Engineer: A tyrosine on a strand, flanked by loops bearing aspartates, marks this site on a Clostridium phage tail assembly protein.

The target sequence is: MENLENKAIENEAVQKGECLKLQNPIKVDGKEVKEIYYDFESLTGVQMDSILREAEKEAMMSDYAIVAFQANSAVQARTFAEASGLALMDVKRLGANDYMKALTLARNFFIQGSSGSQTEKN

The starting 90-residue minibinder is: SEEEREENILDYMVYYAKRLKKNEDNPDSEEYKFAYKRFKFYARLLRKKGYFKKYKGLSDDELAEALIELYKKSKSPEDYFEKLKKKLRQ

Analyst: That tyrosine is target Y37, and the binder's first two helices meet it. Every structure and outcome here is predicted, not measured, and real binding may differ.

Engineer: Binder Y16 touches target D29, and binder K48 forms a salt bridge with target D39. Is weaker binding expected from Y16F with K48L?

Analyst: Yes, far weaker binding is predicted. The binder has no reliable placement. Losing the hydroxyl, the charge or both probably suits those aspartates poorly.

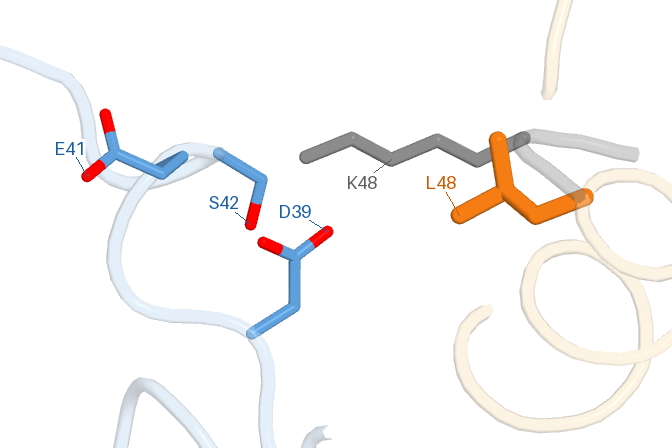
K48L near target D39, E41 and S42, with the old side chain gray, the new one orange and target residues blue. Each close-up shows one of several predicted models, with close polar atoms joined by dashes; the description keeps to bonds found in a majority of the models.

Engineer: On helix 1, R5 rests against target Y37, and Y12 against target K31. Would R5E with Y12F give me a better binder?

Analyst: No, a worse one is predicted. Both contacts persist and F12 adds target V33, but binder Y16 leaves target D29. The missing hydroxyl or the reversed charge could be responsible.

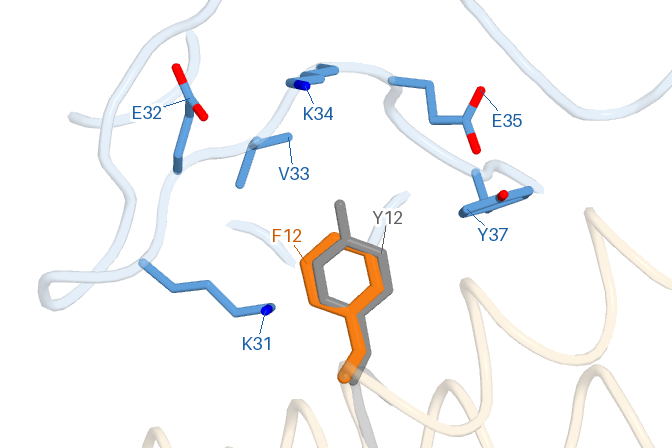
Y12F near target K31, V33 and E35.

Engineer: Binder R5 and I9 both touch target Y37. Assume R5D and I9V are introduced. Is binding predicted to drop?

Analyst: No, it's predicted to stay about level, so the starting design stays. D5 hydrogen-bonds to target Y37 and the smaller V9 still reaches it, which may be enough.

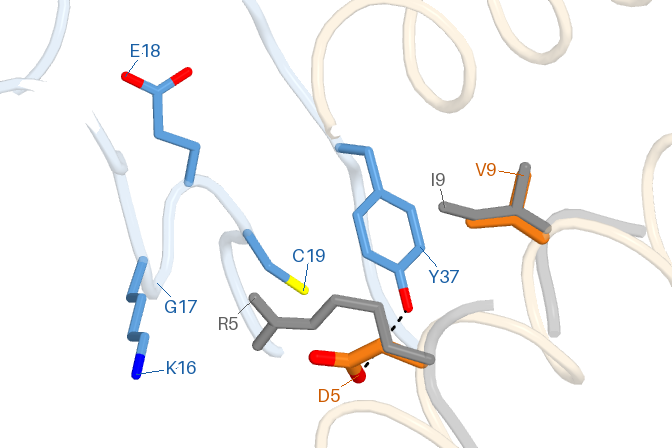
R5D and I9V near target E18 and Y37.

Engineer: On helix 2, R44 pairs with target D39 and hydrogen-bonds to target S42, while L45 meets target Y37. Is predicted binding better or worse after R44H with L45Q?

Analyst: Far worse, by prediction. H44 keeps the bond to target S42 and Q45 bonds to target D39, but that apparently cannot replace a salt bridge and a hydrophobic contact.

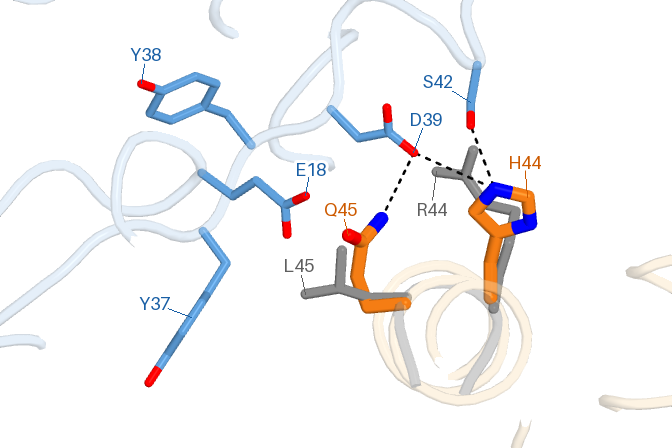
R44H and L45Q near target Y37, D39 and S42.

Engineer: Binder N23 makes no lasting contact, while K48 pairs with target D39. What's the verdict on N23Y with K48N?

Analyst: Favorable: stronger predicted binding, making this the best design so far. N48 hydrogen-bonds to target D39 and S42, and binder Y12 gains target E35 and Y37. Y23 stays off the interface, so the short polar N48 is the likelier cause, though neither mutation is tested alone.

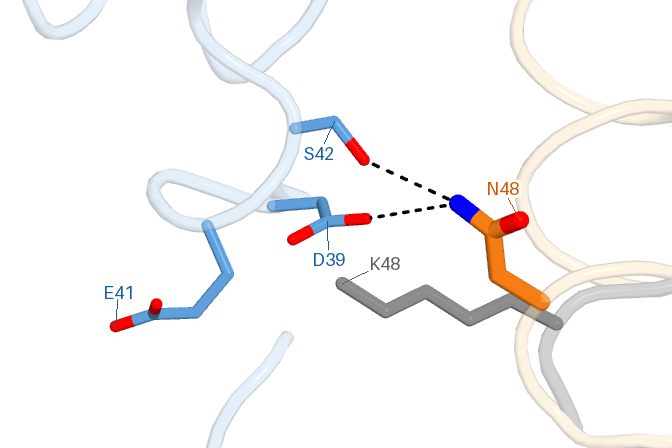
K48N near target D39, E41 and S42.

Engineer: In that design, N8 grazes target E35 and Y37, while Y15 bonds to target D29's backbone and touches target K31. Is the N8E, Y15H variant predicted to be stronger or weaker?

Analyst: Weaker, as modelled. H15 keeps the tyrosine's contacts. E8 bonds to target Y37 but sits near the like-charged target E35, which loses its bond to binder Y12. Repulsion may contribute.

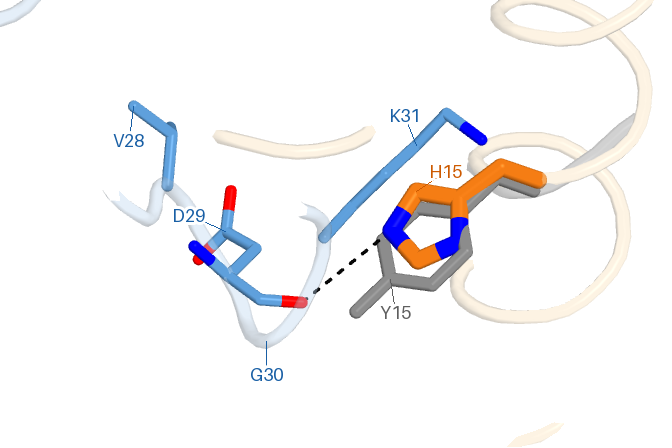
Y15H near target D29 and K31.

Engineer: F41, on helix 2, lies against target Y37, Y38, A83, S84 and G85. Is weaker binding predicted for F41V with Y15H, beside target D29?

Analyst: Yes, far weaker binding is expected. H15 holds its contacts, but V41 reaches only target S84. Valine seems too short to span the patch that the ring covers.

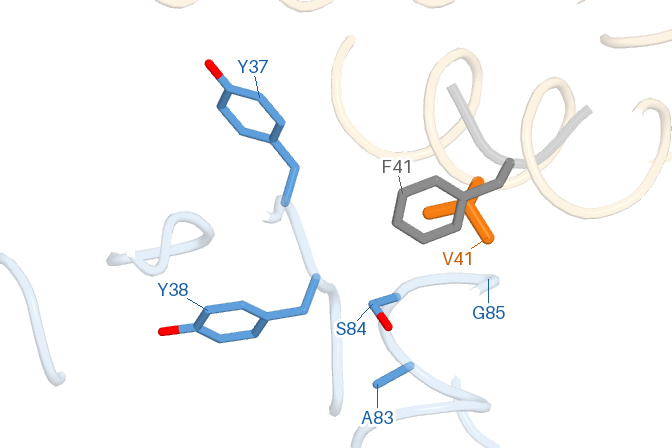
F41V near target Y37, Y38 and S84.

Engineer: Would F41V give me a better binder alongside N48K, which replaces the asparagine bonded to target D39 and S42?

Analyst: No, a much worse one is expected. K48 restores the salt bridge to target D39, but V41 again touches only target S84. A charge pair apparently cannot offset the lost packing.

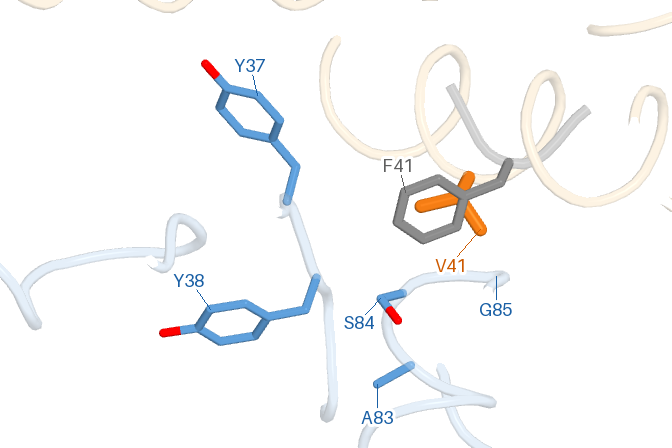
F41V near target A83, S84 and G85.

Engineer: Assume N8E and N48K are introduced, replacing the asparagines beside target E35 and D39. Is binding predicted to drop?

Analyst: Yes, it's predicted to drop. K48 pairs with target D39, E8 again approaches target E35, and binder Y12 loses target Y37. Repulsion and the loss of N48's hydrogen bonds are both plausible causes.

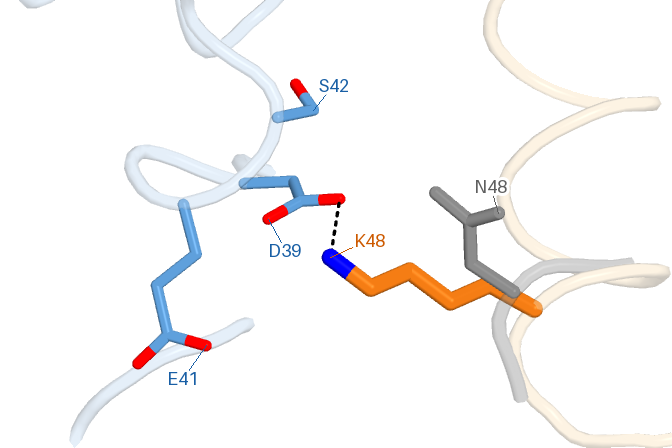
N48K near target D39 and S42.

Engineer: On helix 1, E2 has no stable contact, and R19 forms a salt bridge with target D29. Better or worse after E2Q with R19L?

Analyst: Worse, the prediction suggests. Q2 stays uninvolved and L19 only brushes target D29. Leucine cannot complement that charge, which probably outweighs the polar contacts gained elsewhere.

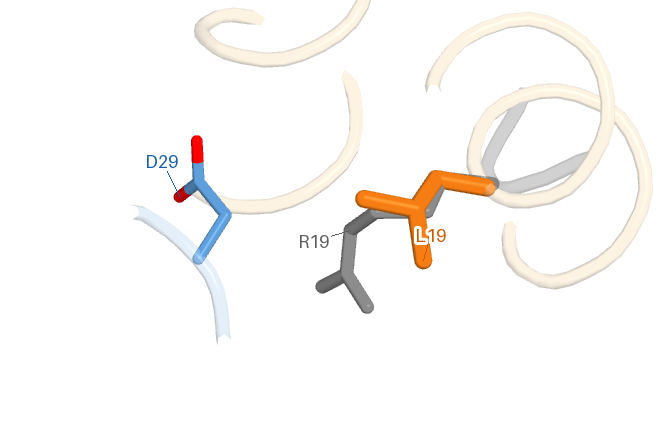
R19L near target D29.

Engineer: Binder R5 now bonds to target K16's backbone and touches target C19, while F34, on helix 2, covers target V28 and D29. What's the verdict on R5M with F34S?

Analyst: Favorable: stronger computed binding, so both mutations carry forward. M5 settles against target Y37, binder N8 also engages that tyrosine, and S34 only skims target D29. Closer packing around target Y37 may outweigh the losses, including binder R19's salt bridge and N48's bond to target D39, but the two mutations cannot be separated.

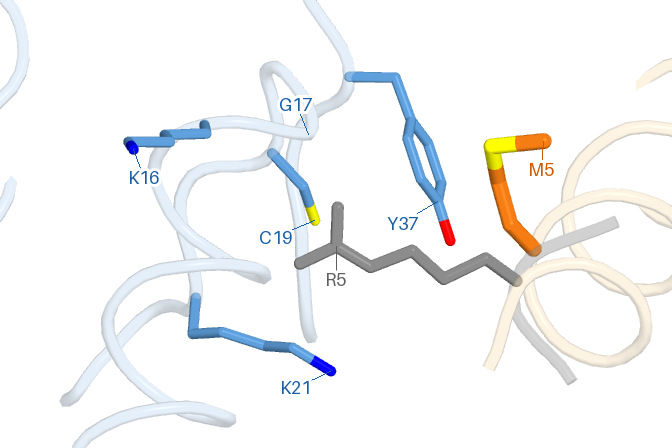
R5M near target K16, C19 and Y37.

Engineer: Here F41 covers target Y37, A83, S84 and G85, while N48 hardly reaches target D39 and S42. Is the F41V, N48K variant expected to be stronger or weaker than the best design so far?

Analyst: Far weaker, as modelled. Binder K48 and R44 both pair with target D39, yet V41 retains only target S84, whose backbone loses its bond to binder R38. The ring may help seat that arginine.

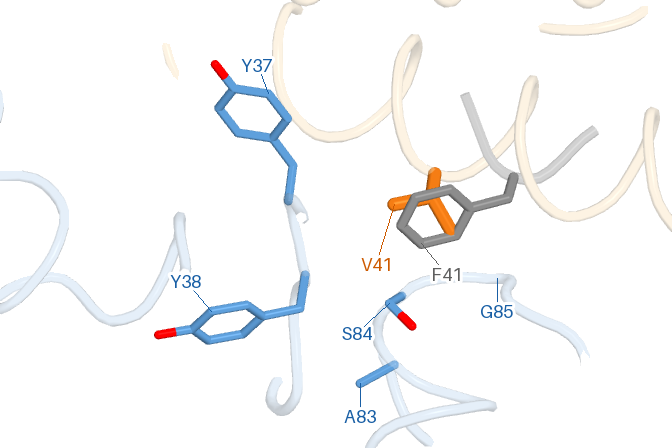
F41V near target Y37, S84 and G85.

Engineer: Binder Y15 still meets target D29 and K31. Is weaker binding expected from Y15H with F41V in this design?

Analyst: Yes, a large drop is predicted. H15 preserves those contacts, while V41 keeps only target S84 and binder R38 loses the same bond, again implicating the missing ring.

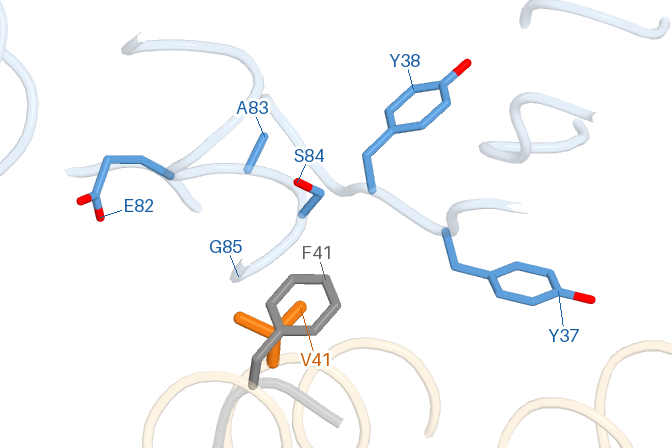
F41V near target Y37, E82 and S84.

Engineer: L88, on binder helix 4, has no regular contact. Would L88M with F41V, at the same patch, give me a better binder?

Analyst: No, a far worse one is predicted. M88 remains off the interface and V41 shows the same losses, which points most clearly to valine as the cause.

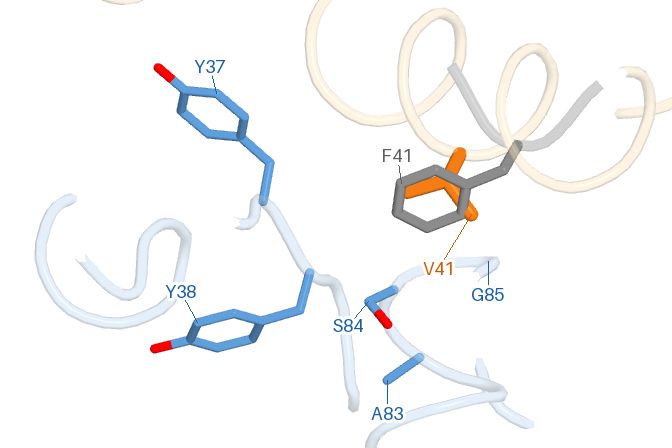
F41V near target Y37, A83 and S84.

Engineer: Assume Y15H and Y42L are introduced, with Y15 on target D29 and K31, and Y42 making no consistent contact. Is binding predicted to drop?

Analyst: Yes, it's predicted to drop. H15 keeps both partners and L42 finds none. Binder Y16 loses its bond to target D29, but the contacts offer no clear explanation.

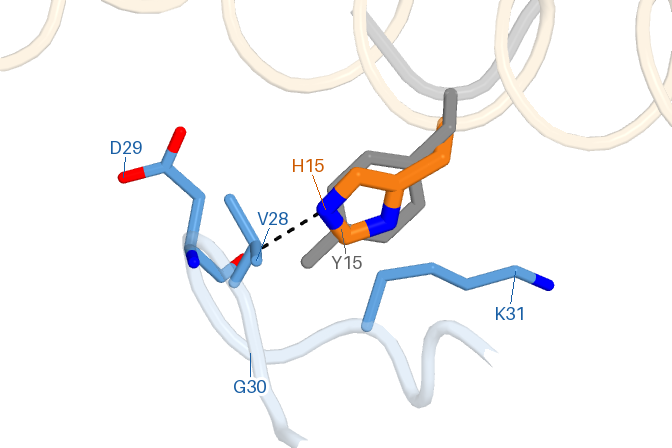
Y15H near target V28, D29 and K31.

Engineer: Binder Y16 hydrogen-bonds to target D29. Binder R38 bonds to the backbone of target S84 and G85 and leans on target L86. Better or worse after Y16R with R38W?

Analyst: Much worse, as modelled. R16 gains a salt bridge to target D29, but W38 merely rests on target G85. Tryptophan probably cannot reproduce arginine's hydrogen bonds to the backbone, though Y16R may share the blame.

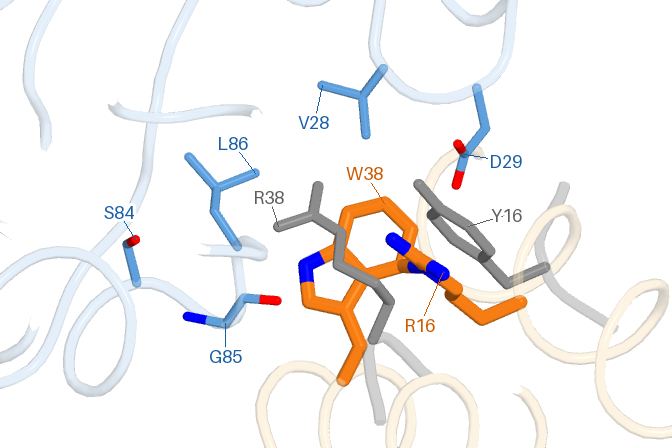
R38W and Y16R near target D29, S84, G85 and L86.

Engineer: Binder R19 bonds to target D29's backbone, and R44 to target S42. What's the verdict on R19N with R44Y?

Analyst: Unfavorable: weaker predicted binding. Y44 bonds to target D39 and touches target S42, but the short N19 scarcely reaches target D29. Removing positive charge beside both aspartates may also hurt.

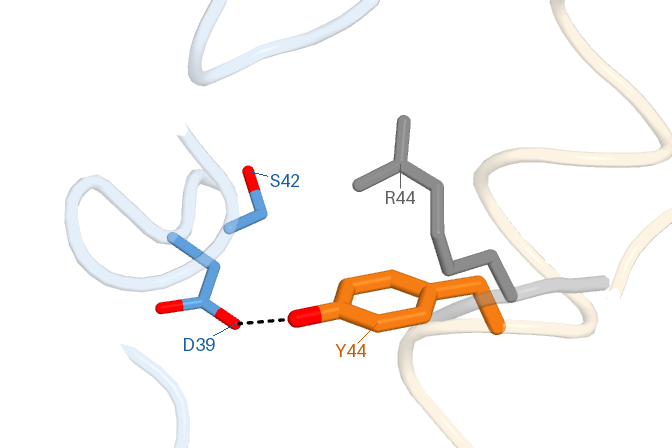
R44Y near target D39 and S42.

Engineer: Binder Y12 touches target K31 and Y37 and bonds to target E35, while F41 spans from target Y37 to target A83, S84 and G85. Is the Y12F, F41Q variant expected to be stronger or weaker?

Analyst: Far weaker, by prediction. F12 touches target K31 and V33 but lacks the bonding hydroxyl. Q41 bonds to target A83's backbone and meets target S84 and G85. Both lose target Y37, which probably matters.

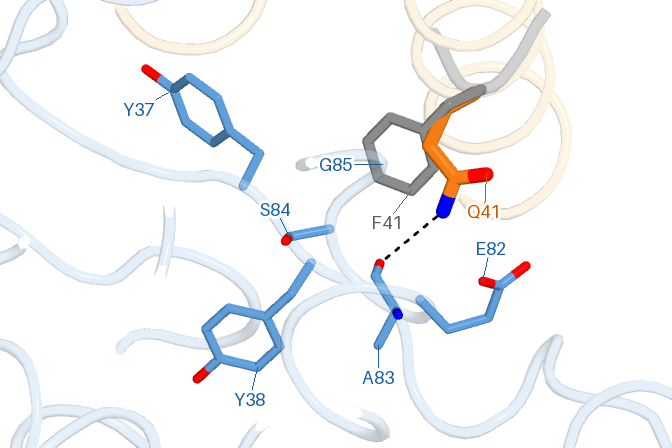
F41Q near target Y37, A83, S84 and G85.

Engineer: Which design is best overall?

Analyst: The predictions favor the one carrying R5M, N23Y, F34S and K48N, whose interface is modelled with confidence.

Its sequence is: SEEEMEENILDYMVYYAKRLKKYEDNPDSEEYKSAYKRFKFYARLLRNKGYFKKYKGLSDDELAEALIELYKKSKSPEDYFEKLKKKLRQ

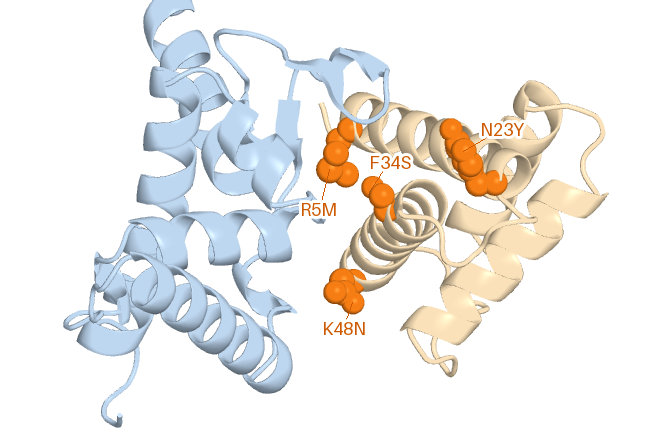
The final complex, with the target pale blue, the binder pale orange and side chains that differ from the start as orange spheres.

Engineer: What does this target want from a binder?

Analyst: The mutations come in pairs, so individual roles are inferred. Above all, the predictions favor phenylalanine at binder position 41, reaching from target Y37 to the A83–G85 stretch, with arginine at 38 bonding to the backbone there.

Around target Y37 they favor hydrophobic side chains at binder positions 5 and 9, a neutral amide at 8, and tyrosine at 12 to bond with target E35. Target D29 appears to suit binder Y15, Y16 and R19, while target D39 and S42 suit binder R44, L45 and N48.

The predictions argue against valine or glutamine at binder position 41, an acid at 8, histidine at 15, removing the hydroxyls at 12 and 16, and replacing the arginines at 19, 38 and 44. A new salt bridge does not appear to repay lost ring packing or backbone hydrogen bonds.